Edits to a minibinder against a response regulator

The surface that the binder covered on its target, a response regulator, took in one face of a helix, the neighboring strand and the loops around them. It offered a mixture of hydrophobic, polar and charged side chains. The binder was a 66-residue minibinder with two helices joined by a loop.

Target sequence, possibly a single domain of the protein: MNKKYQIAVVDDETEILDLLNRFLSRNPIFSISSFSNPVTALEHITEGKYDLVMLDIMMPQMNGIDVLEKIKDKNDKQKVIMMTAYSTLDKVLKAHKVGATNYVMKPFSSLDSLEKKILEVLAER

Starting binder sequence: SREEYIARLRGAIAGDEEFIYELEEAMAAEEEEEDPEFSLEFFRDVLDQFQDDLEEHRASLRRALQ

Predicted starting complex, target first:
Amino acid sequence: MNKKYQIAVVDDETEILDLLNRFLSRNPIFSISSFSNPVTALEHITEGKYDLVMLDIMMPQMNGIDVLEKIKDKNDKQKVIMMTAYSTLDKVLKAHKVGATNYVMKPFSSLDSLEKKILEVLAER
Amino acid sequence: SREEYIARLRGAIAGDEEFIYELEEAMAAEEEEEDPEFSLEFFRDVLDQFQDDLEEHRASLRRALQ
Repeated sequence: MNKKYQIAVVDDETEILDLLNRFLSRNPIFSISSFSNPVTALEHITEGKYDLVMLDIMMPQMNGIDVLEKIKDKNDKQKVIMMTAYSTLDKVLKAHKVGATNYVMKPFSSLDSLEKKILEVLAER
Repeated sequence: SREEYIARLRGAIAGDEEFIYELEEAMAAEEEEEDPEFSLEFFRDVLDQFQDDLEEHRASLRRALQ
């Protein structure tokens, strides 16, 4: 009952961070850490304490693919969901080459389906 | 509002359709490469994820229009 999945959410859009934090925190098995700064996020993520990282591809200050690469260099088993937007196929392909295996499209059509995707990824071996 | 929700669904459907089209074109181009950068399994996995997303959006739109 007290198991909590530690989820980091990295996105420079604070409205996305607020939305995901408010929605996902409704489920008591999730513990959410939100980061608008990818450098700060990397420092915490590389400590190895997150079960899942939700990572925006299109961050203007630091490329989300570069963040992903640093995460995977430290721990290639780190579960990551890339949050992508329309017209980003080349970035999705690059993320896959770096080791991403899971993607969700923004804007989110259904937060319930997003939660289902999160649980599926957390259950992966 | 319901009208805003419907507009978001239509936008998401259009976006998924365009992304899937681009992905299918990239798949075809990669299959012709002598030294492909991405596996066919990769393309199918990504395609499956976005096709599922598209169907979920379409189902949601059908429900919203009832």

Nothing here was measured: the structures and all effects on binding are a prediction model's estimates, presumably sensible ones.

The first design carried H57S, in the binder's second helix, and the calculation rated it about level with the start. His57 had hydrogen-bonded to the target's Ser109 and rested against it. Serine kept the bond without the packing, which suggests that the ring added little. Elsewhere, binder Phe38 gained contact with target His96, while binder Leu23 lost target Leu89. The starting design was kept.

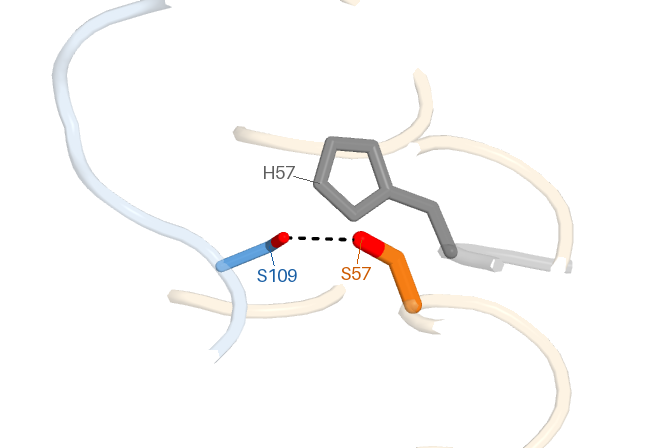
H57S beside target Ser109, with the old side chain in gray, the new one in orange and the target's residues in blue. Throughout, dashed lines are the polar contacts of just the one model drawn; the description keeps to bonds found in a majority of the models.

E22F, L23I and F43E together were disfavored by the calculation. In the binder's first helix, Glu22 had only grazed target Leu89 and Leu23 had packed against it, while Phe43 in the second helix had covered target Leu93. The variant could not be placed reliably. A charge facing a leucine is a plausible cause, although the edits were not separated.

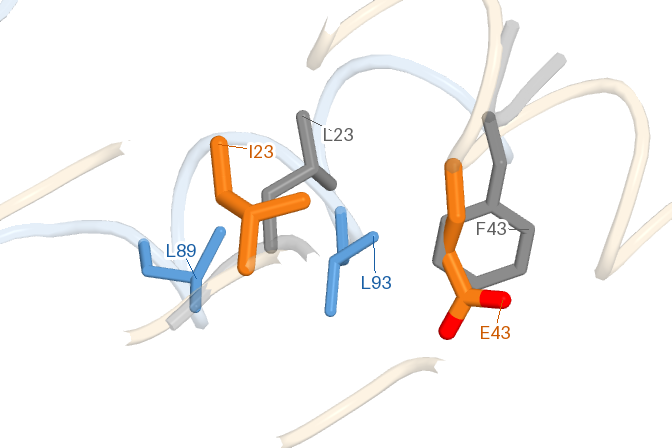
F43E and L23I with target Leu89 and Leu93.

The calculation disfavored F19R, a single edit in the first helix. The binder's Phe19 had lain against a hydrophobic patch formed by target Leu89, Val92 and Met105. With arginine there, no dependable complex emerged. That patch probably suited a flat, nonpolar ring and offered little to compensate for burying a charge.

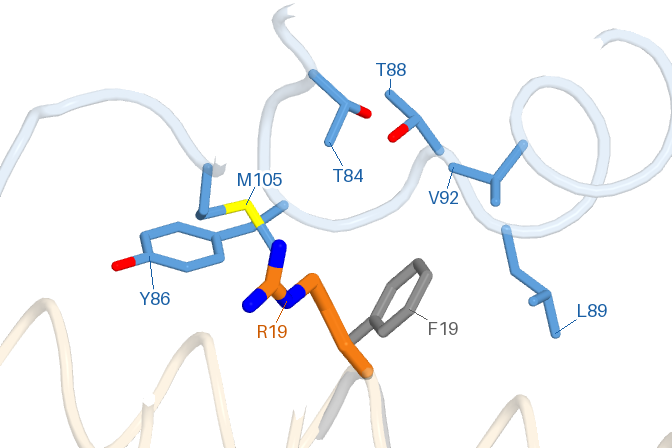
F19R, laid onto the earlier design's pose, among target Tyr86, Leu89, Val92 and Met105.

S60R, toward the end of the second helix, made no real difference to the calculation and was not kept. Binder Ser60 had made no lasting contact with the target. The arginine variant's placement was uncertain, so the contacts did not explain the even result.

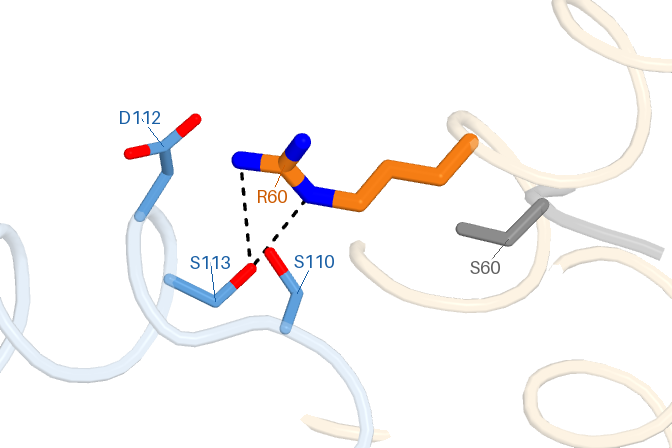
S60R near target Ser110, Asp112 and Ser113.

A26K, in the first helix, was favored by the calculation and gave the best design so far. Binder Ala26 had scarcely reached target Leu89, whereas the lysine lay against target Leu93. Lysine has a long hydrocarbon stem beneath its charged tip, and that reach probably let it cover hydrophobic surface that alanine could not. The edit was carried forward.

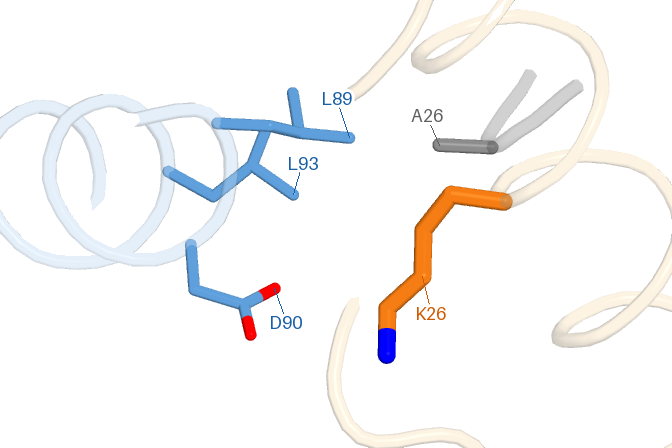
A26K with target Leu89, Asp90 and Leu93.

With F50I, in the second helix, the design came out about even with the best design so far, which stayed in place. Binder Phe50 had touched target Tyr103 and Met105, and isoleucine kept only Met105. The binder's Phe42 picked up Tyr103, its Phe38 reached target His96, and its Asp53 replaced His57 in bonding to target Ser109. These shifts may have offset both the smaller side chain and a lost contact between binder Leu23 and target Leu89.

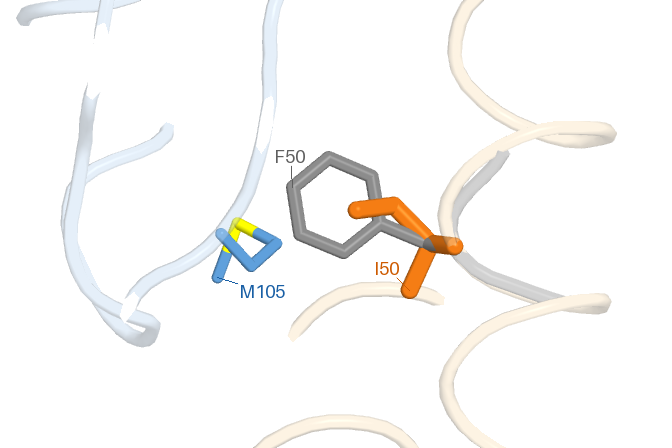
F50I beside target Met105, with the old binder laid onto the new pose.

A design combining R8E, F42W and F43W was disfavored. Binder Arg8 had lightly brushed target Phe108 and Ser109. Binder Phe42 had packed against target Leu93, His96 and Lys97, with its neighbor Phe43 also on Leu93. The model found no trustworthy arrangement afterward. Adjacent tryptophans may have crowded the target helix, but the charge reversal could also have contributed.

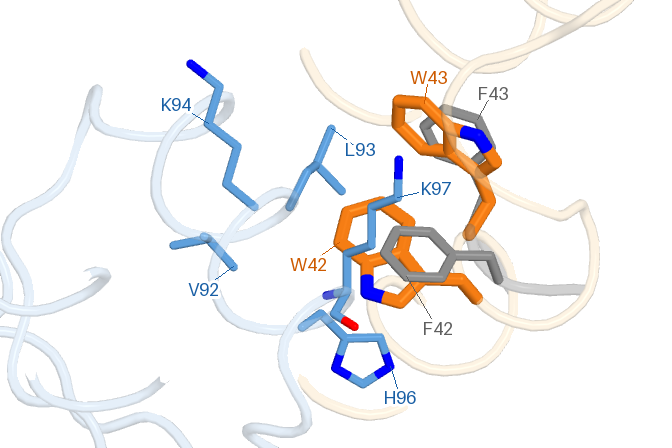
F42W and F43W, laid onto the earlier design's pose, with target Leu93, His96 and Lys97.

A12L with E37H was strongly disfavored by the calculation. The backbone of binder Ala12, in the first helix, had hydrogen-bonded to target Tyr86, and Glu37 in the binder's loop had just reached target Lys97. The new complex was too uncertain to read. Leucine might have obstructed a close backbone approach, or histidine might have removed a useful attraction to the lysine.

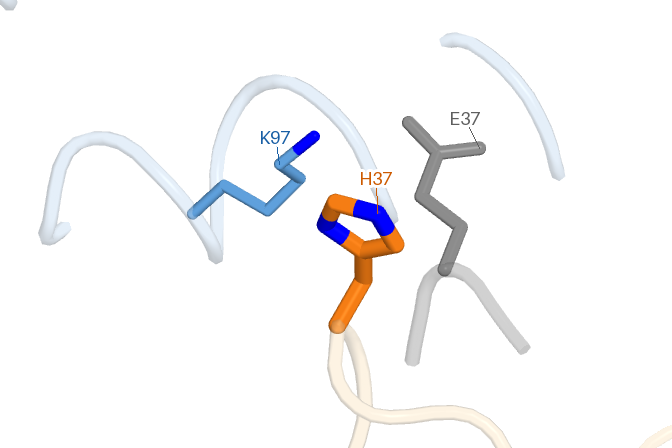
E37H beside target Lys97.

On its own, F43V was disfavored. The binder's Phe43 had rested on target Leu93, and the valine variant had no reliable placement. Valine is hydrophobic too, so nonpolar character alone appeared insufficient here. Its shorter reach, or the poorer fit of a beta-branched residue in a helix, could account for the loss.

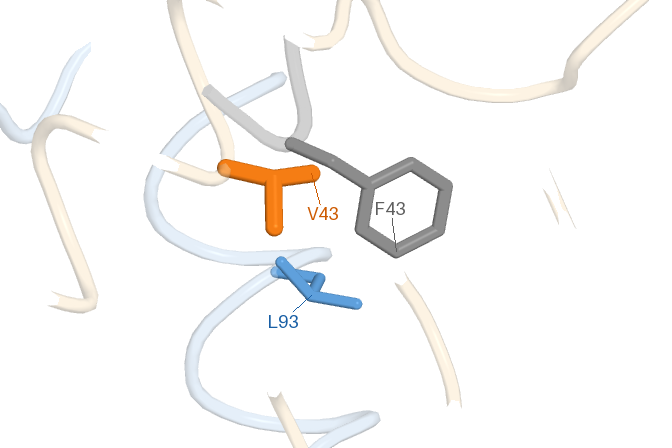
F43V beside target Leu93.

The pair F19Y and F50V was disfavored by the calculation. The binder's two rings had shared target Met105, with Phe19 also on target Leu89 and Val92, and Phe50 on target Tyr103. No convincing complex was predicted for the variant. Adding a hydroxyl to a nonpolar patch and shrinking the other ring to valine could each have been costly.

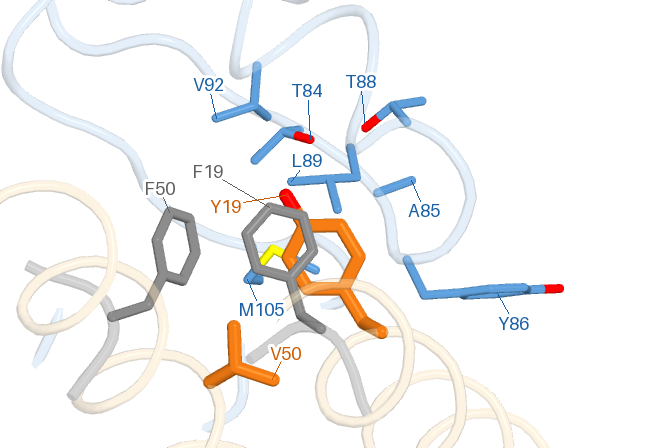
F19Y and F50V with target Tyr86, Leu89, Val92 and Met105.

D16Y and L23I, both in the first helix, were together neither favored nor disfavored, and were left behind. Binder Asp16 had leaned on target Tyr86, and the new tyrosine met target Met105 instead. Binder Ile23 made only glancing contact with target Leu89, where leucine had packed, while binder Phe19 added target Thr88. Gains and losses may have cancelled.

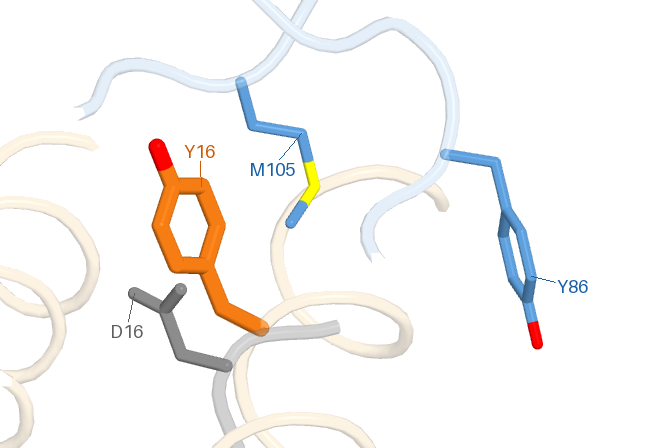
D16Y with target Tyr86 and Met105.

M27R with H57D left the calculation essentially unmoved, and neither edit was retained. Binder position 27, in the first helix, had no consistent target contact as methionine or arginine. Aspartate at 57 preserved the hydrogen bond to target Ser109, as serine had, and binder Ala12 also came against Ser109. Position 57 seemed open to several polar side chains.

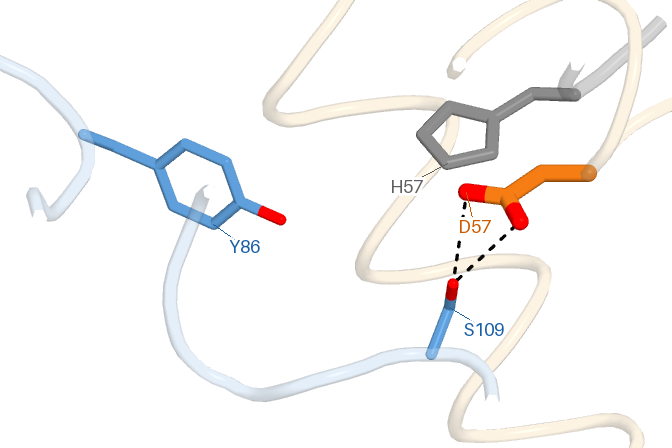
H57D with target Tyr86 and Ser109.

The calculation favored D45E with Q49I, both in the second helix. Binder Asp45 had hardly touched target His96, but glutamate, longer by one methylene, hydrogen-bonded to it and packed against it. Binder Gln49 had lain against target Asn102 and Tyr103, and isoleucine contacted Tyr103 alone. Either the added reach or a nonpolar partner for the tyrosine could explain the gain. Both edits joined A26K in the best design so far.

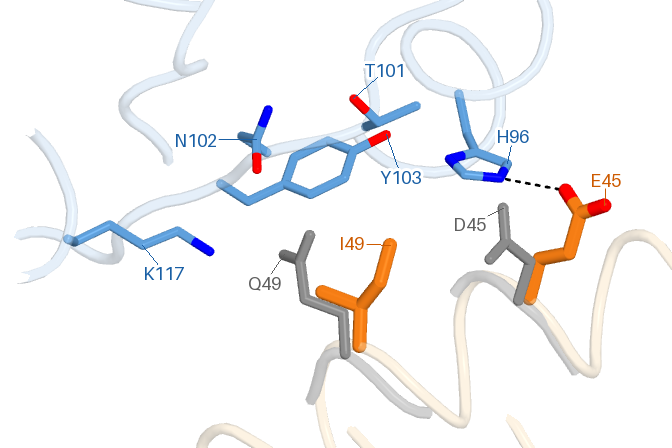
Q49I and D45E with target His96, Asn102 and Tyr103.

I49F, made on that background, was disfavored. Where the binder's isoleucine had touched only target Tyr103, phenylalanine also reached target Asn102 and Lys117. The wider contact did not explain the result, though a bulky ring may have fitted poorly beside those polar side chains.

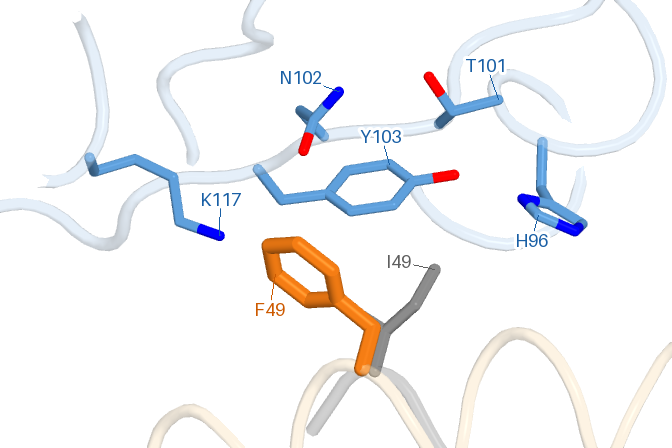
I49F with target Asn102, Tyr103 and Lys117.

F19L and L23V were jointly disfavored by the calculation. Binder Phe19 had by then spanned target Tyr86, Leu89, Val92 and Met105, and leucine retained only Leu89. Valine at binder position 23 still packed against Leu89. The lost contacts pointed toward position 19, where a smaller side chain apparently could not bridge the patch, although that edit was not tested alone.

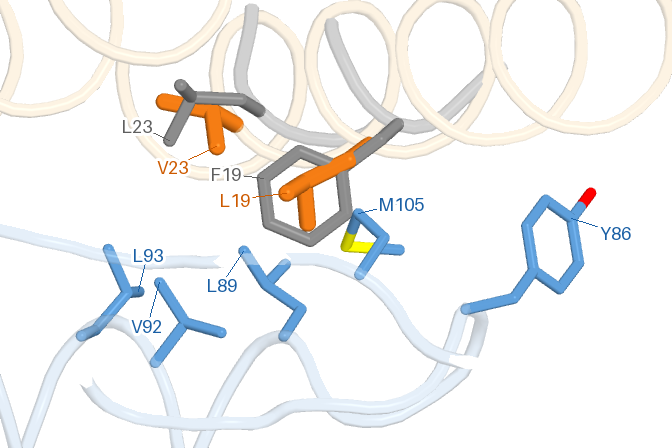
F19L and L23V with target Tyr86, Leu89, Val92 and Met105.

F38M, E45D and I49M in one design were strongly disfavored. Phe38 in the binder's loop had covered target Leu93 and Lys97, binder Glu45 had bonded to target His96, and binder Ile49 had met target Tyr103. The model could not settle on a placement. Shortening the acid probably gave up the histidine bond, and flexible methionines may have packed less well, but each edit's share was unknown.

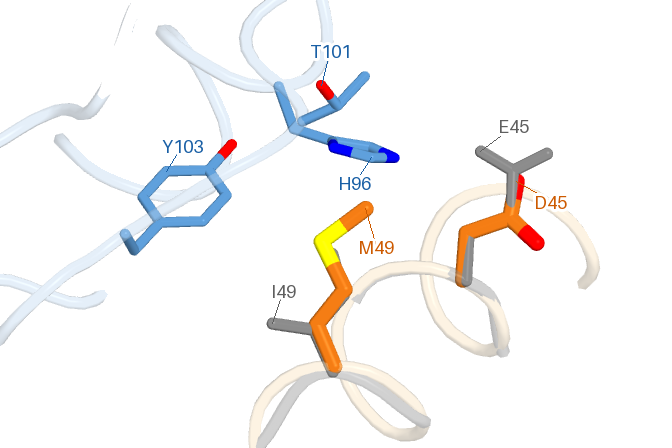
I49M and E45D with target His96, Thr101 and Tyr103.

E22K, F38Y and F42L in one design were strongly favored, and all were carried forward. Binder position 22 still only skimmed target Leu89. Binder Tyr38 kept the old ring's contacts with target Leu93 and Lys97 and added Lys94. Binder Leu42 held target His96 and Lys97 but gave up Leu93, which binder Val46 also lost. Meanwhile, binder Lys26 formed a salt bridge with target Asp90, and the backbone of binder Glu37 hydrogen-bonded to target Lys97. The region around the loop may have seated better against the target helix, though no single edit could be credited.

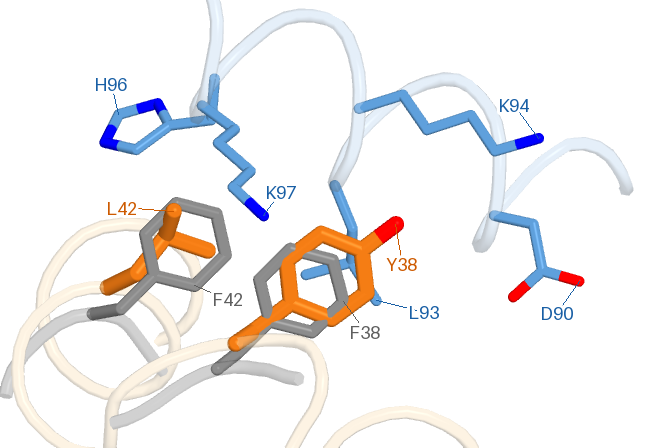
F38Y and F42L with target Asp90, Leu93, Lys94, His96 and Lys97.

A12G with H57D drew roughly level with the best design so far and was not adopted. Glycine kept the backbone hydrogen bond to target Tyr86, which needs no side chain, and aspartate again kept the bond to target Ser109. Binder Leu23 gained target Leu93 and binder Asp53 formed a salt bridge with target Lys117, while binder Tyr5 lost target Ser110. The added contacts brought no clear computed benefit.

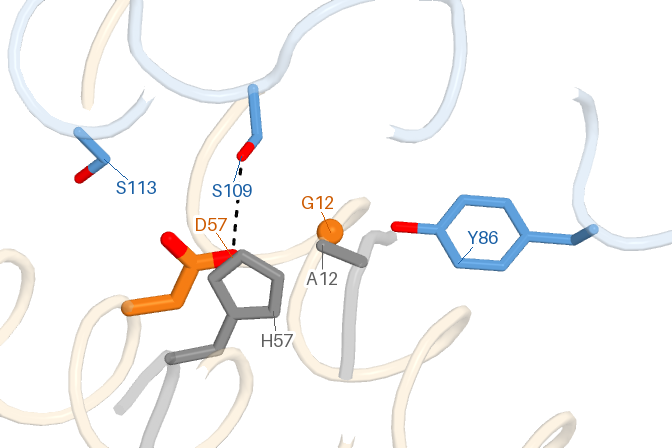
A12G and H57D with target Tyr86, Ser109 and Ser113.

The best design overall carried E22K, A26K, F38Y, F42L, D45E and Q49I. The calculation strongly favored it over the start, and its interface was predicted with confidence.

Final binder sequence: SREEYIARLRGAIAGDEEFIYKLEEKMAAEEEEEDPEYSLELFREVLDIFQDDLEEHRASLRRALQ

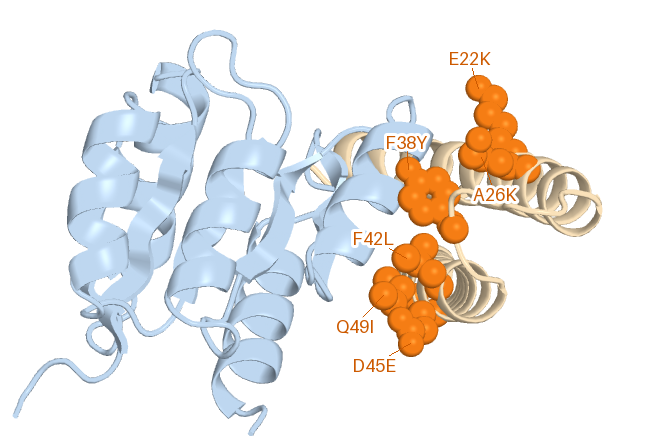
The whole final complex, with the target in pale blue, the binder in pale orange and the side chains that differ from the start as orange spheres.

The predictions favored a binder that covered the target's hydrophobic center with side chains of sufficient reach. The clearest cases were binder Phe19, across target Tyr86, Leu89, Val92 and Met105, and binder Phe43, on target Leu93. Around them, binder Leu23 met target Leu89, Ile49 met target Tyr103, and Phe50 met target Val92, Tyr103 and Met105, although isoleucine was tolerated at 50.

At the rim, the favored designs matched the target's polar groups, with binder Lys26 reaching target Asp90 and binder Glu45 reaching target His96. Binder Tyr38 and Leu42, which arrived together, lay along the stretch from target Leu93 to Lys97. Alanine or glycine at binder position 12 allowed the backbone bond to target Tyr86, and histidine, serine or aspartate at 57 served for target Ser109.

The predictions argued against arginine at binder position 19, valine at 43 and phenylalanine at 49, each tested alone. Less certainly, because they came in combinations, they discouraged leucine or tyrosine at 19, glutamate at 43, paired tryptophans at 42 and 43, leucine at 12 and a return to aspartate at 45. Additional contacts alone did not ensure better predicted binding, and the size and polarity of each side chain seemed to matter more.